# Mutations in a minibinder against a bacterial acyltransferase

The target is a bacterial 2-oxoacid dehydrogenase acyltransferase catalytic domain-containing protein.

Target sequence: MKLTYLPFFIKALIIALKEFPVFNASLDDERKEILLKRYYHIGIAVDTPDGLIVPVIRHADRKTVFQLAEEISQLTMQAWEGKLTLNQITGGTFTISNVGPIGSLLATPIINHPEAAILTLHKMEPRMVVRNREGVIRLMMNMALSFDHRIIDGADAIRFTNRMRQLLENPDLLWAEMI

Starting binder sequence: EEIVSDLRDLMKNIFKLLLREIKEMLKEAERNGDDDDDFEKAMRIIDMYFEEFLEMFHGVENDPGFKEFMDMFKEIKKELKDLKKEFKEEDDRR

Predicted structure:
Amino acid sequence: MKLTYLPFFIKALIIALKEFPVFNASLDDERKEILLKRYYHIGIAVDTPDGLIVPVIRHADRKTVFQLAEEISQLTMQAWEGKLTLNQITGGTFTISNVGPIGSLLATPIINHPEAAILTLHKMEPRMVVRNREGVIRLMMNMALSFDHRIIDGADAIRFTNRMRQLLENPDLLWAEMI
Amino acid sequence: EEIVSDLRDLMKNIFKLLLREIKEMLKEAERNGDDDDDFEKAMRIIDMYFEEFLEMFHGVENDPGFKEFMDMFKEIKKELKDLKKEFKEEDDRR
Repeated sequence: MKLTYLPFFIKALIIALKEFPVFNASLDDERKEILLKRYYHIGIAVDTPDGLIVPVIRHADRKTVFQLAEEISQLTMQAWEGKLTLNQITGGTFTISNVGPIGSLLATPIINHPEAAILTLHKMEPRMVVRNREGVIRLMMNMALSFDHRIIDGADAIRFTNRMRQLLENPDLLWAEMI
Repeated sequence: EEIVSDLRDLMKNIFKLLLREIKEMLKEAERNGDDDDDFEKAMRIIDMYFEEFLEMFHGVENDPGFKEFMDMFKEIKKELKDLKKEFKEEDDRR
């Protein structure tokens, strides 16, 4: 079970969503309106033998790291057992997806309609990078933001991802913003 | 549209935040009088993060970052054991 980084990504995500509300919005196709949400229900994409399912953590902004970790574990187990209710898989405002094994639907990120964006966490891989003017091999993690261009422009997407990186790379800042 | 992060820095940051969250949990438990069960939960959580760390660094244990993280986990567990000892000493004084 991958508990170590998802709750912390969710914490950083919620701070960024509060600063850039359009990423937490949805599109009402019938009324052609953009719905800005003040609540934060974070979907966690799970690739199960029966297909892709997206259990939702409701009010994720009000939960501690440990509450998030417990709920992720619980929802993931229920997804594998086929025991999720309709209420547990609806009403999300933003989705996080892991890149799954070869052949998984999670390997091709698709925004979970009617949400406006999805953050995809990719495999860690070694890369040559420069540190103190020297080339070193470091294990790097790549994260990709996919967003609905009808709702979100590219400048906001760049600002959002820069904020996410800032929070993830600066724990004192993330800690201060979480309270 | 992409975020690329050094896993060494990311994991170090995550563990700093983990320790702060555990300390807040234990302070809450102390005020409520349930600190023994919450201490054991905190130690199990740290062990789970340690096991995932070992999986991430499997085959790269010679990297200097690996030793840094091993030392950090030892310090975290020591700090929590010291905190548990402090709680018992305060109780004994009362």

All structures and effects on binding described here are computational predictions, not measurements.

## F57Y

Binder F57, in the second helix, makes no steady contact with the target. F57Y in the binder is predicted to strengthen binding, and this becomes the best design so far. The tyrosine only grazes target L139, while contacts shift elsewhere, including a new hydrogen bond between binder D6 and target E169. The effect may be indirect, as the tyrosine's own contact explains little.

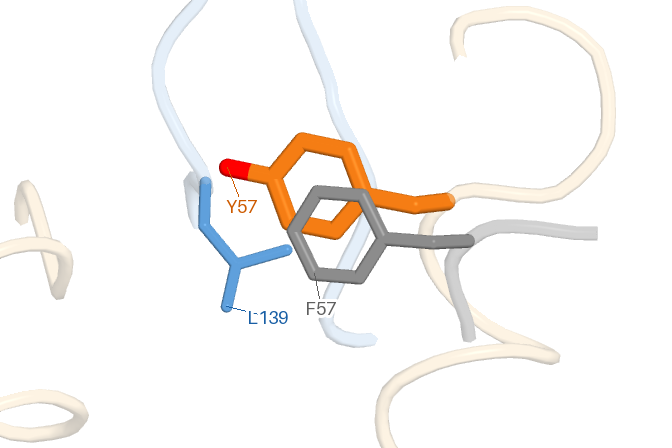
F57Y near target L139, with the old side chain in gray, the new one in orange and target residues in blue. Throughout, dashed lines are the polar contacts of just the one model drawn; a bond that most other predictions lack is treated as absent in the text.

## L7I

Binder L7, in the loop after the strand, packs against target F9, M124, L139 and M141 and forms a backbone hydrogen bond with L139. The predicted consequence of L7I for complex formation is a loss, and leucine stays. Isoleucine keeps the hydrogen bond but no longer reaches target F9 or M141. Branching next to the backbone probably fits this hydrophobic pocket less well.

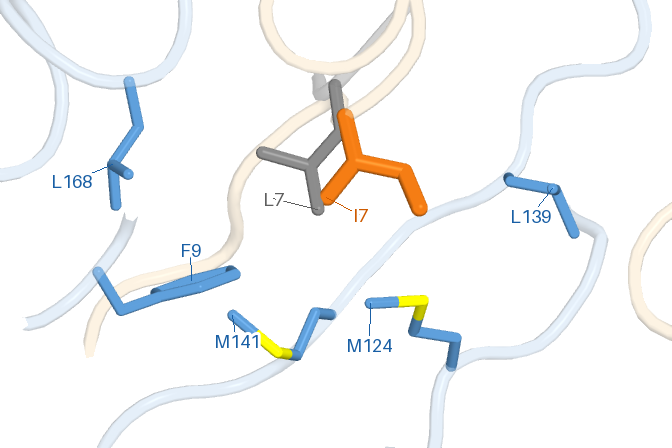
L7I among target F9, M124, L139, M141 and L168.

## I14V

Binder I14, in the first helix, rests on target Y5 and F8. For the I14V variant, predicted binding persists about unchanged, and the mutation is not kept. Valine still touches both aromatic rings, which suggests that one carbon can be spared here.

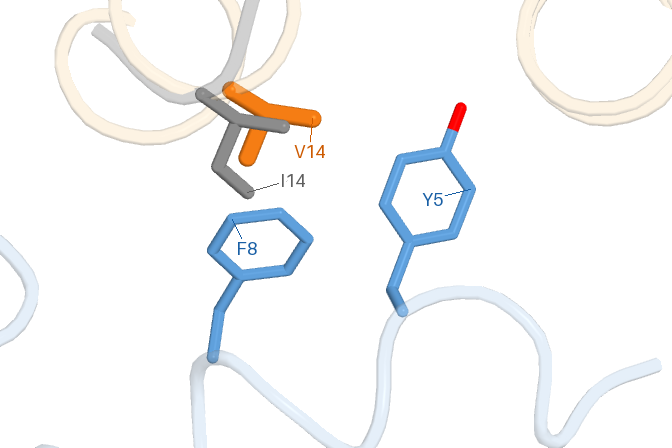
I14V beside target Y5 and F8.

## D6T

Binder D6, in the strand, forms salt bridges with target R131 and R138, packs against R138 and M140, and shares a backbone hydrogen bond with E169. D6T is predicted to weaken binding greatly and is discarded. The variant cannot be placed on the target with confidence. Neutral threonine cannot form salt bridges, so the acidic group is probably an important anchor.

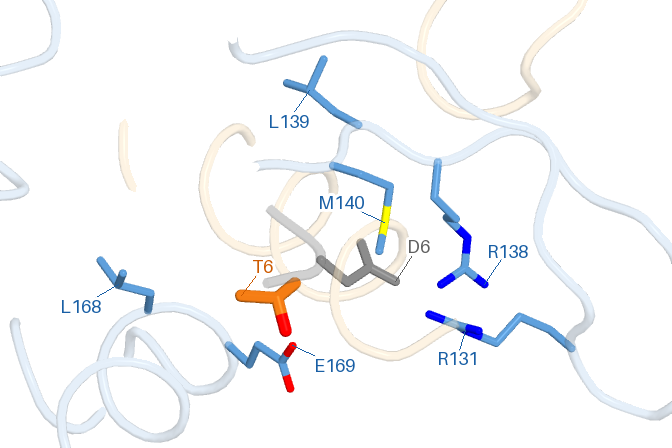
D6T, overlaid on the earlier design's pose, with target R131, R138, M140 and E169.

## S5L

Binder S5, also in the strand, pairs with target M141 through backbone hydrogen bonding. S5L makes essentially no difference to predicted complex formation, so serine remains. Leucine preserves the pairing and adds packing against target F9, M143 and R165. However, binder L10 loses target F9 and L168, so the change may merely trade one set of contacts for another.

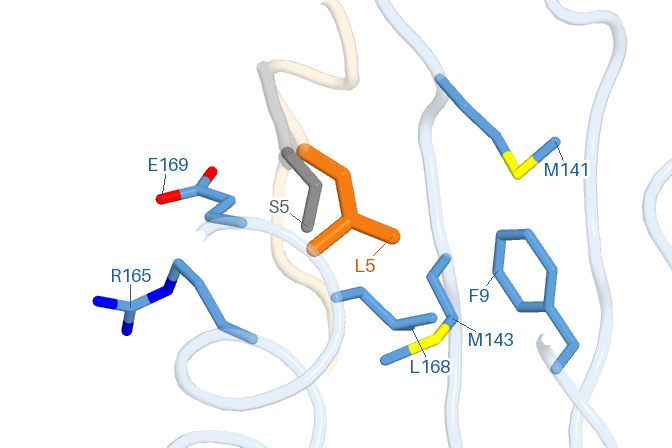
S5L with target F9, M141, M143 and R165.

## V4L

Binder V4, in the strand, only brushes the target, at residues including R127, M140, M141 and N142. With V4L, binding is expected to stay about the same, and the mutation is not adopted. Leucine packs more closely on target M140, M141 and N142, but extra contact here apparently adds little.

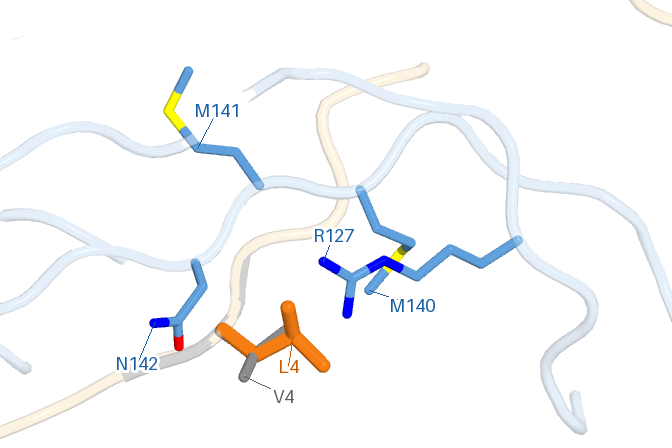
V4L beside target R127, M140, M141 and N142.

## E2L

Binder E2, near the start of the strand, lies against target A144. E2L is predicted to weaken binding, so glutamate is retained. Leucine touches the same alanine. Elsewhere, binder L7 loses target F9 and M141, and hydrogen bonding to target E169 passes from binder D6 to N13. These scattered changes offer no clear explanation.

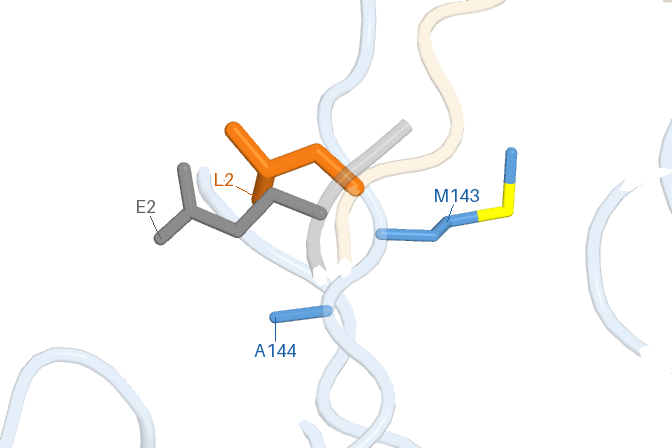
E2L next to target M143 and A144.

## L10K

Binder L10, early in the first helix, packs against target F9 and L168. The computed consequence of L10K for complex formation is a large loss, and the design is set aside. No reliable bound arrangement emerges. Lysine would bring a charge against hydrophobic side chains, probably at the cost of shedding water without finding a partner.

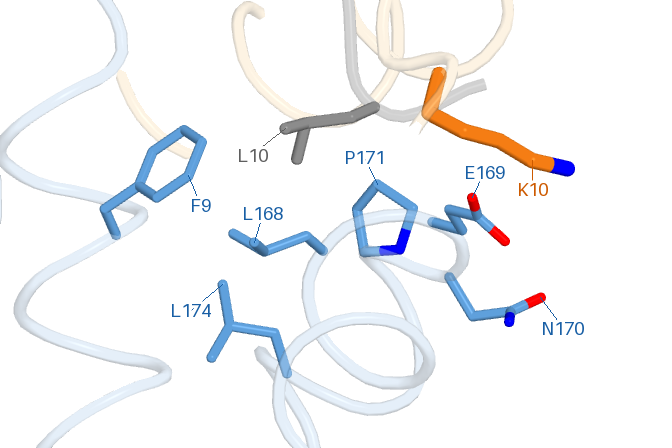
L10K near target F9, L168, P171 and L174.

## M11N

Binder M11, in the first helix, contacts target Y5, M124 and L139. For the M11N variant, predicted binding deteriorates, and methionine stays. Asparagine touches and hydrogen-bonds to target Y5 but loses M124 and L139. The polar contact apparently cannot replace the reach of a long, flexible, nonpolar side chain.

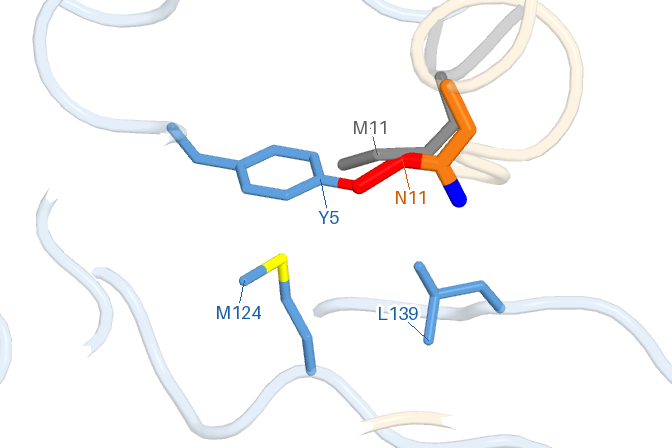
M11N with target Y5, M124 and L139.

## F53G

Binder F53, in the second helix, has only marginal contact with target Y5. F53G is predicted to leave binding roughly as it is and is not carried forward. Glycine remains just within reach of Y5, and the ring seems to contribute little to the interface. This does not establish that the binder's own fold would be as stable.

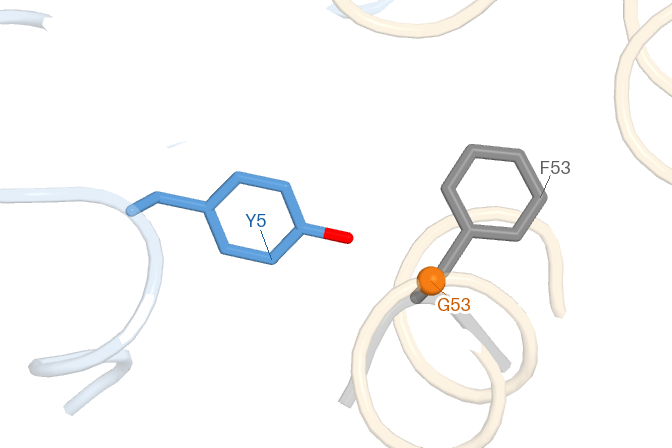
F53G near target Y5.

## L10E

This design places an acidic residue at binder L10, which sits against target F9 and L168. For complex formation, L10E brings a predicted loss, and leucine is kept. As with lysine, the binder's placement is uncertain. Both charges fare worse than leucine, which suggests that the site needs nonpolar character.

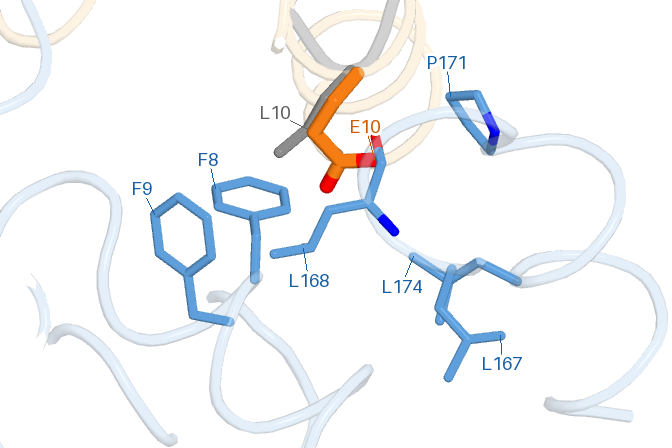
L10E near target F8, F9, L168 and L174.

## E1W

Binder E1 begins the strand, forming a backbone hydrogen bond with target L145 and packing against I158 and T161. For the E1W variant, modelled binding holds about steady, and glutamate remains. Tryptophan keeps these contacts and adds a hydrogen bond to target T161. Its lack of effect suggests that backbone pairing matters more than the side chain here.

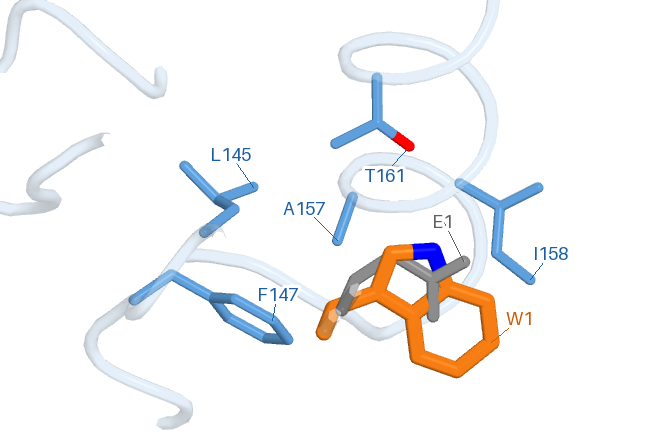
E1W with target L145, F147, A157, I158 and T161.

## S5I

Binder S5, whose contact is its backbone pairing with target M141, is now replaced by a β-branched residue. S5I is predicted to leave binding much the same and is not kept. Isoleucine maintains the pairing and packs against target M143, R165, L168 and E169. As with S5L, binder L10 loses target F9 and L168, so added bulk may again only redistribute the packing.

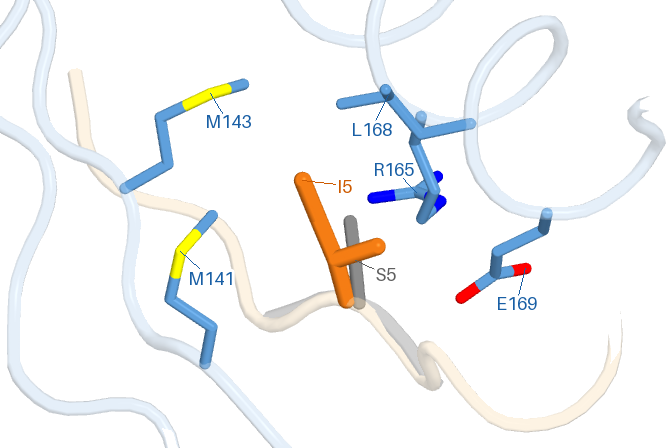
S5I among target M141, M143, R165, L168 and E169.

## L17Y

Binder L17, in the first helix, touches target W175 in the best design so far. The predicted consequence of L17Y for complex formation is a gain, and the mutation is carried forward with F57Y. Tyrosine keeps target W175 and also reaches F8, V65 and M178. Its broad ring probably covers this aromatic and aliphatic surface more fully than leucine does.

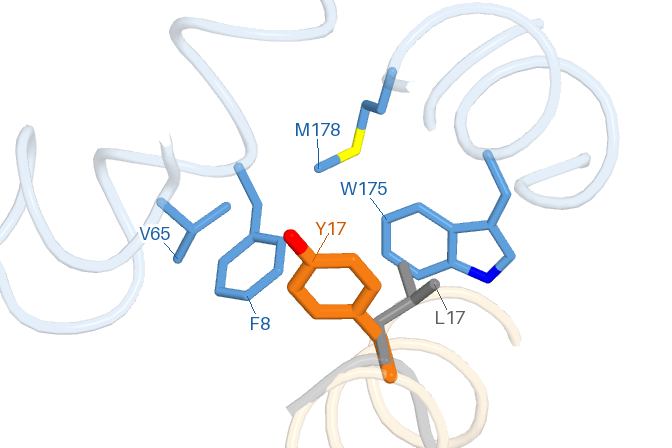
L17Y with target F8, V65, W175 and M178.

## Y17R

The newly introduced binder Y17 packs against target F8, V65, W175 and M178. For the Y17R variant, computed binding deteriorates, so tyrosine stays. Arginine retains target F8 and W175 but loses V65 and M178, and a new salt bridge between binder K41 and target E70 does not compensate. A slender, charged side chain seems less suited to this nonpolar patch than a ring.

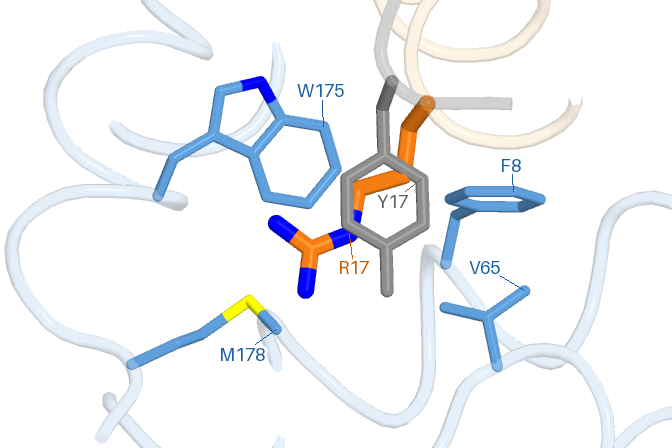
Y17R with target F8, V65, W175 and M178.

## N13K

Binder N13, in the first helix, lies against target P171 and W175. N13K is predicted to strengthen binding and joins F57Y+L17Y in the best design so far. Lysine keeps both contacts and adds a salt bridge to target D172. The likely advantage is that its hydrocarbon stem can lie along the nonpolar surface while its charged tip meets an acidic partner.

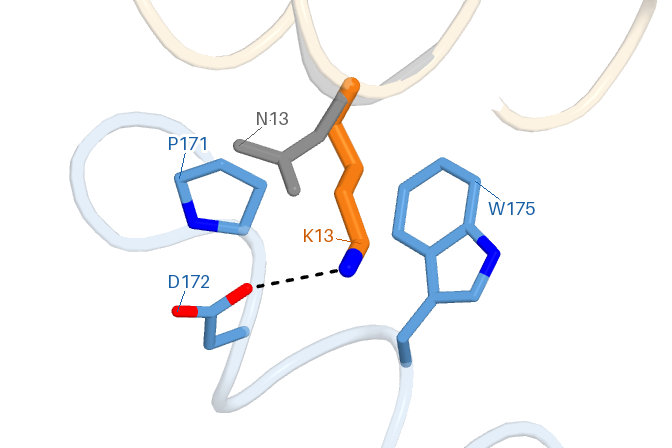
N13K beside target P171, D172 and W175.

## I14A

Binder I14 still packs against target Y5 and F8. The predicted consequence of I14A for complex formation is a large loss, and isoleucine is retained. Alanine touches target F8 but no longer Y5. Since valine reached both rings and was tolerated in an earlier background, alanine probably falls below the size needed to fill this space.

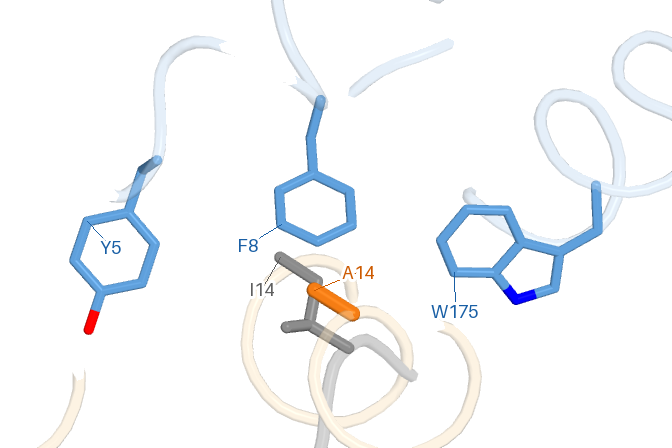
I14A near target Y5, F8 and W175.

## Final design: N13K+L17Y+F57Y

The best design overall carries N13K+L17Y+F57Y. Its predicted binding is far better than that of the starting design, and its interface is modelled with confidence.

Final binder sequence: EEIVSDLRDLMKKIFKYLLREIKEMLKEAERNGDDDDDFEKAMRIIDMYFEEFLEMYHGVENDPGFKEFMDMFKEIKKELKDLKKEFKEEDDRR

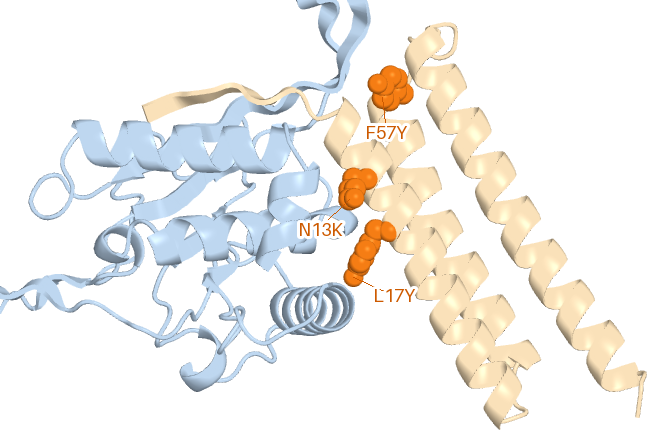
The final complex, with the target in pale blue, the binder in pale orange and the side chains that differ from the start as orange spheres.

## What the target wants from a binder

The predictions favor a binder strand that pairs with the target's, with binder positions 1, 3, 5 and the adjoining 7 hydrogen-bonding through the backbone to target L145, M143, M141 and L139. The larger side chains tried at binder positions 1, 4 and 5 bring no advantage. Position 6 favors aspartate, facing target R131 and R138, and position 2 favors glutamate over leucine for unclear reasons.

Hydrophobic packing appears to carry much of the remaining interface. The favored binder residues are leucine at 7 and 10, methionine at 11, a side chain at least as large as valine at 14, and tyrosine at 17. Together they cover target Y5, F8, F9, V65, M124, L139, M141 and W175. Lysine at binder position 13 adds a charge pair with target D172, and tyrosine is preferred to phenylalanine at 57, perhaps indirectly. Binder Y49, E52 and E55 also contact the target's N-terminal residues, but their importance is untested.

The predictions argue against charges at binder positions 10 and 17, a short polar residue at 11, isoleucine at 7, alanine at 14, and giving up the acidic group at 6.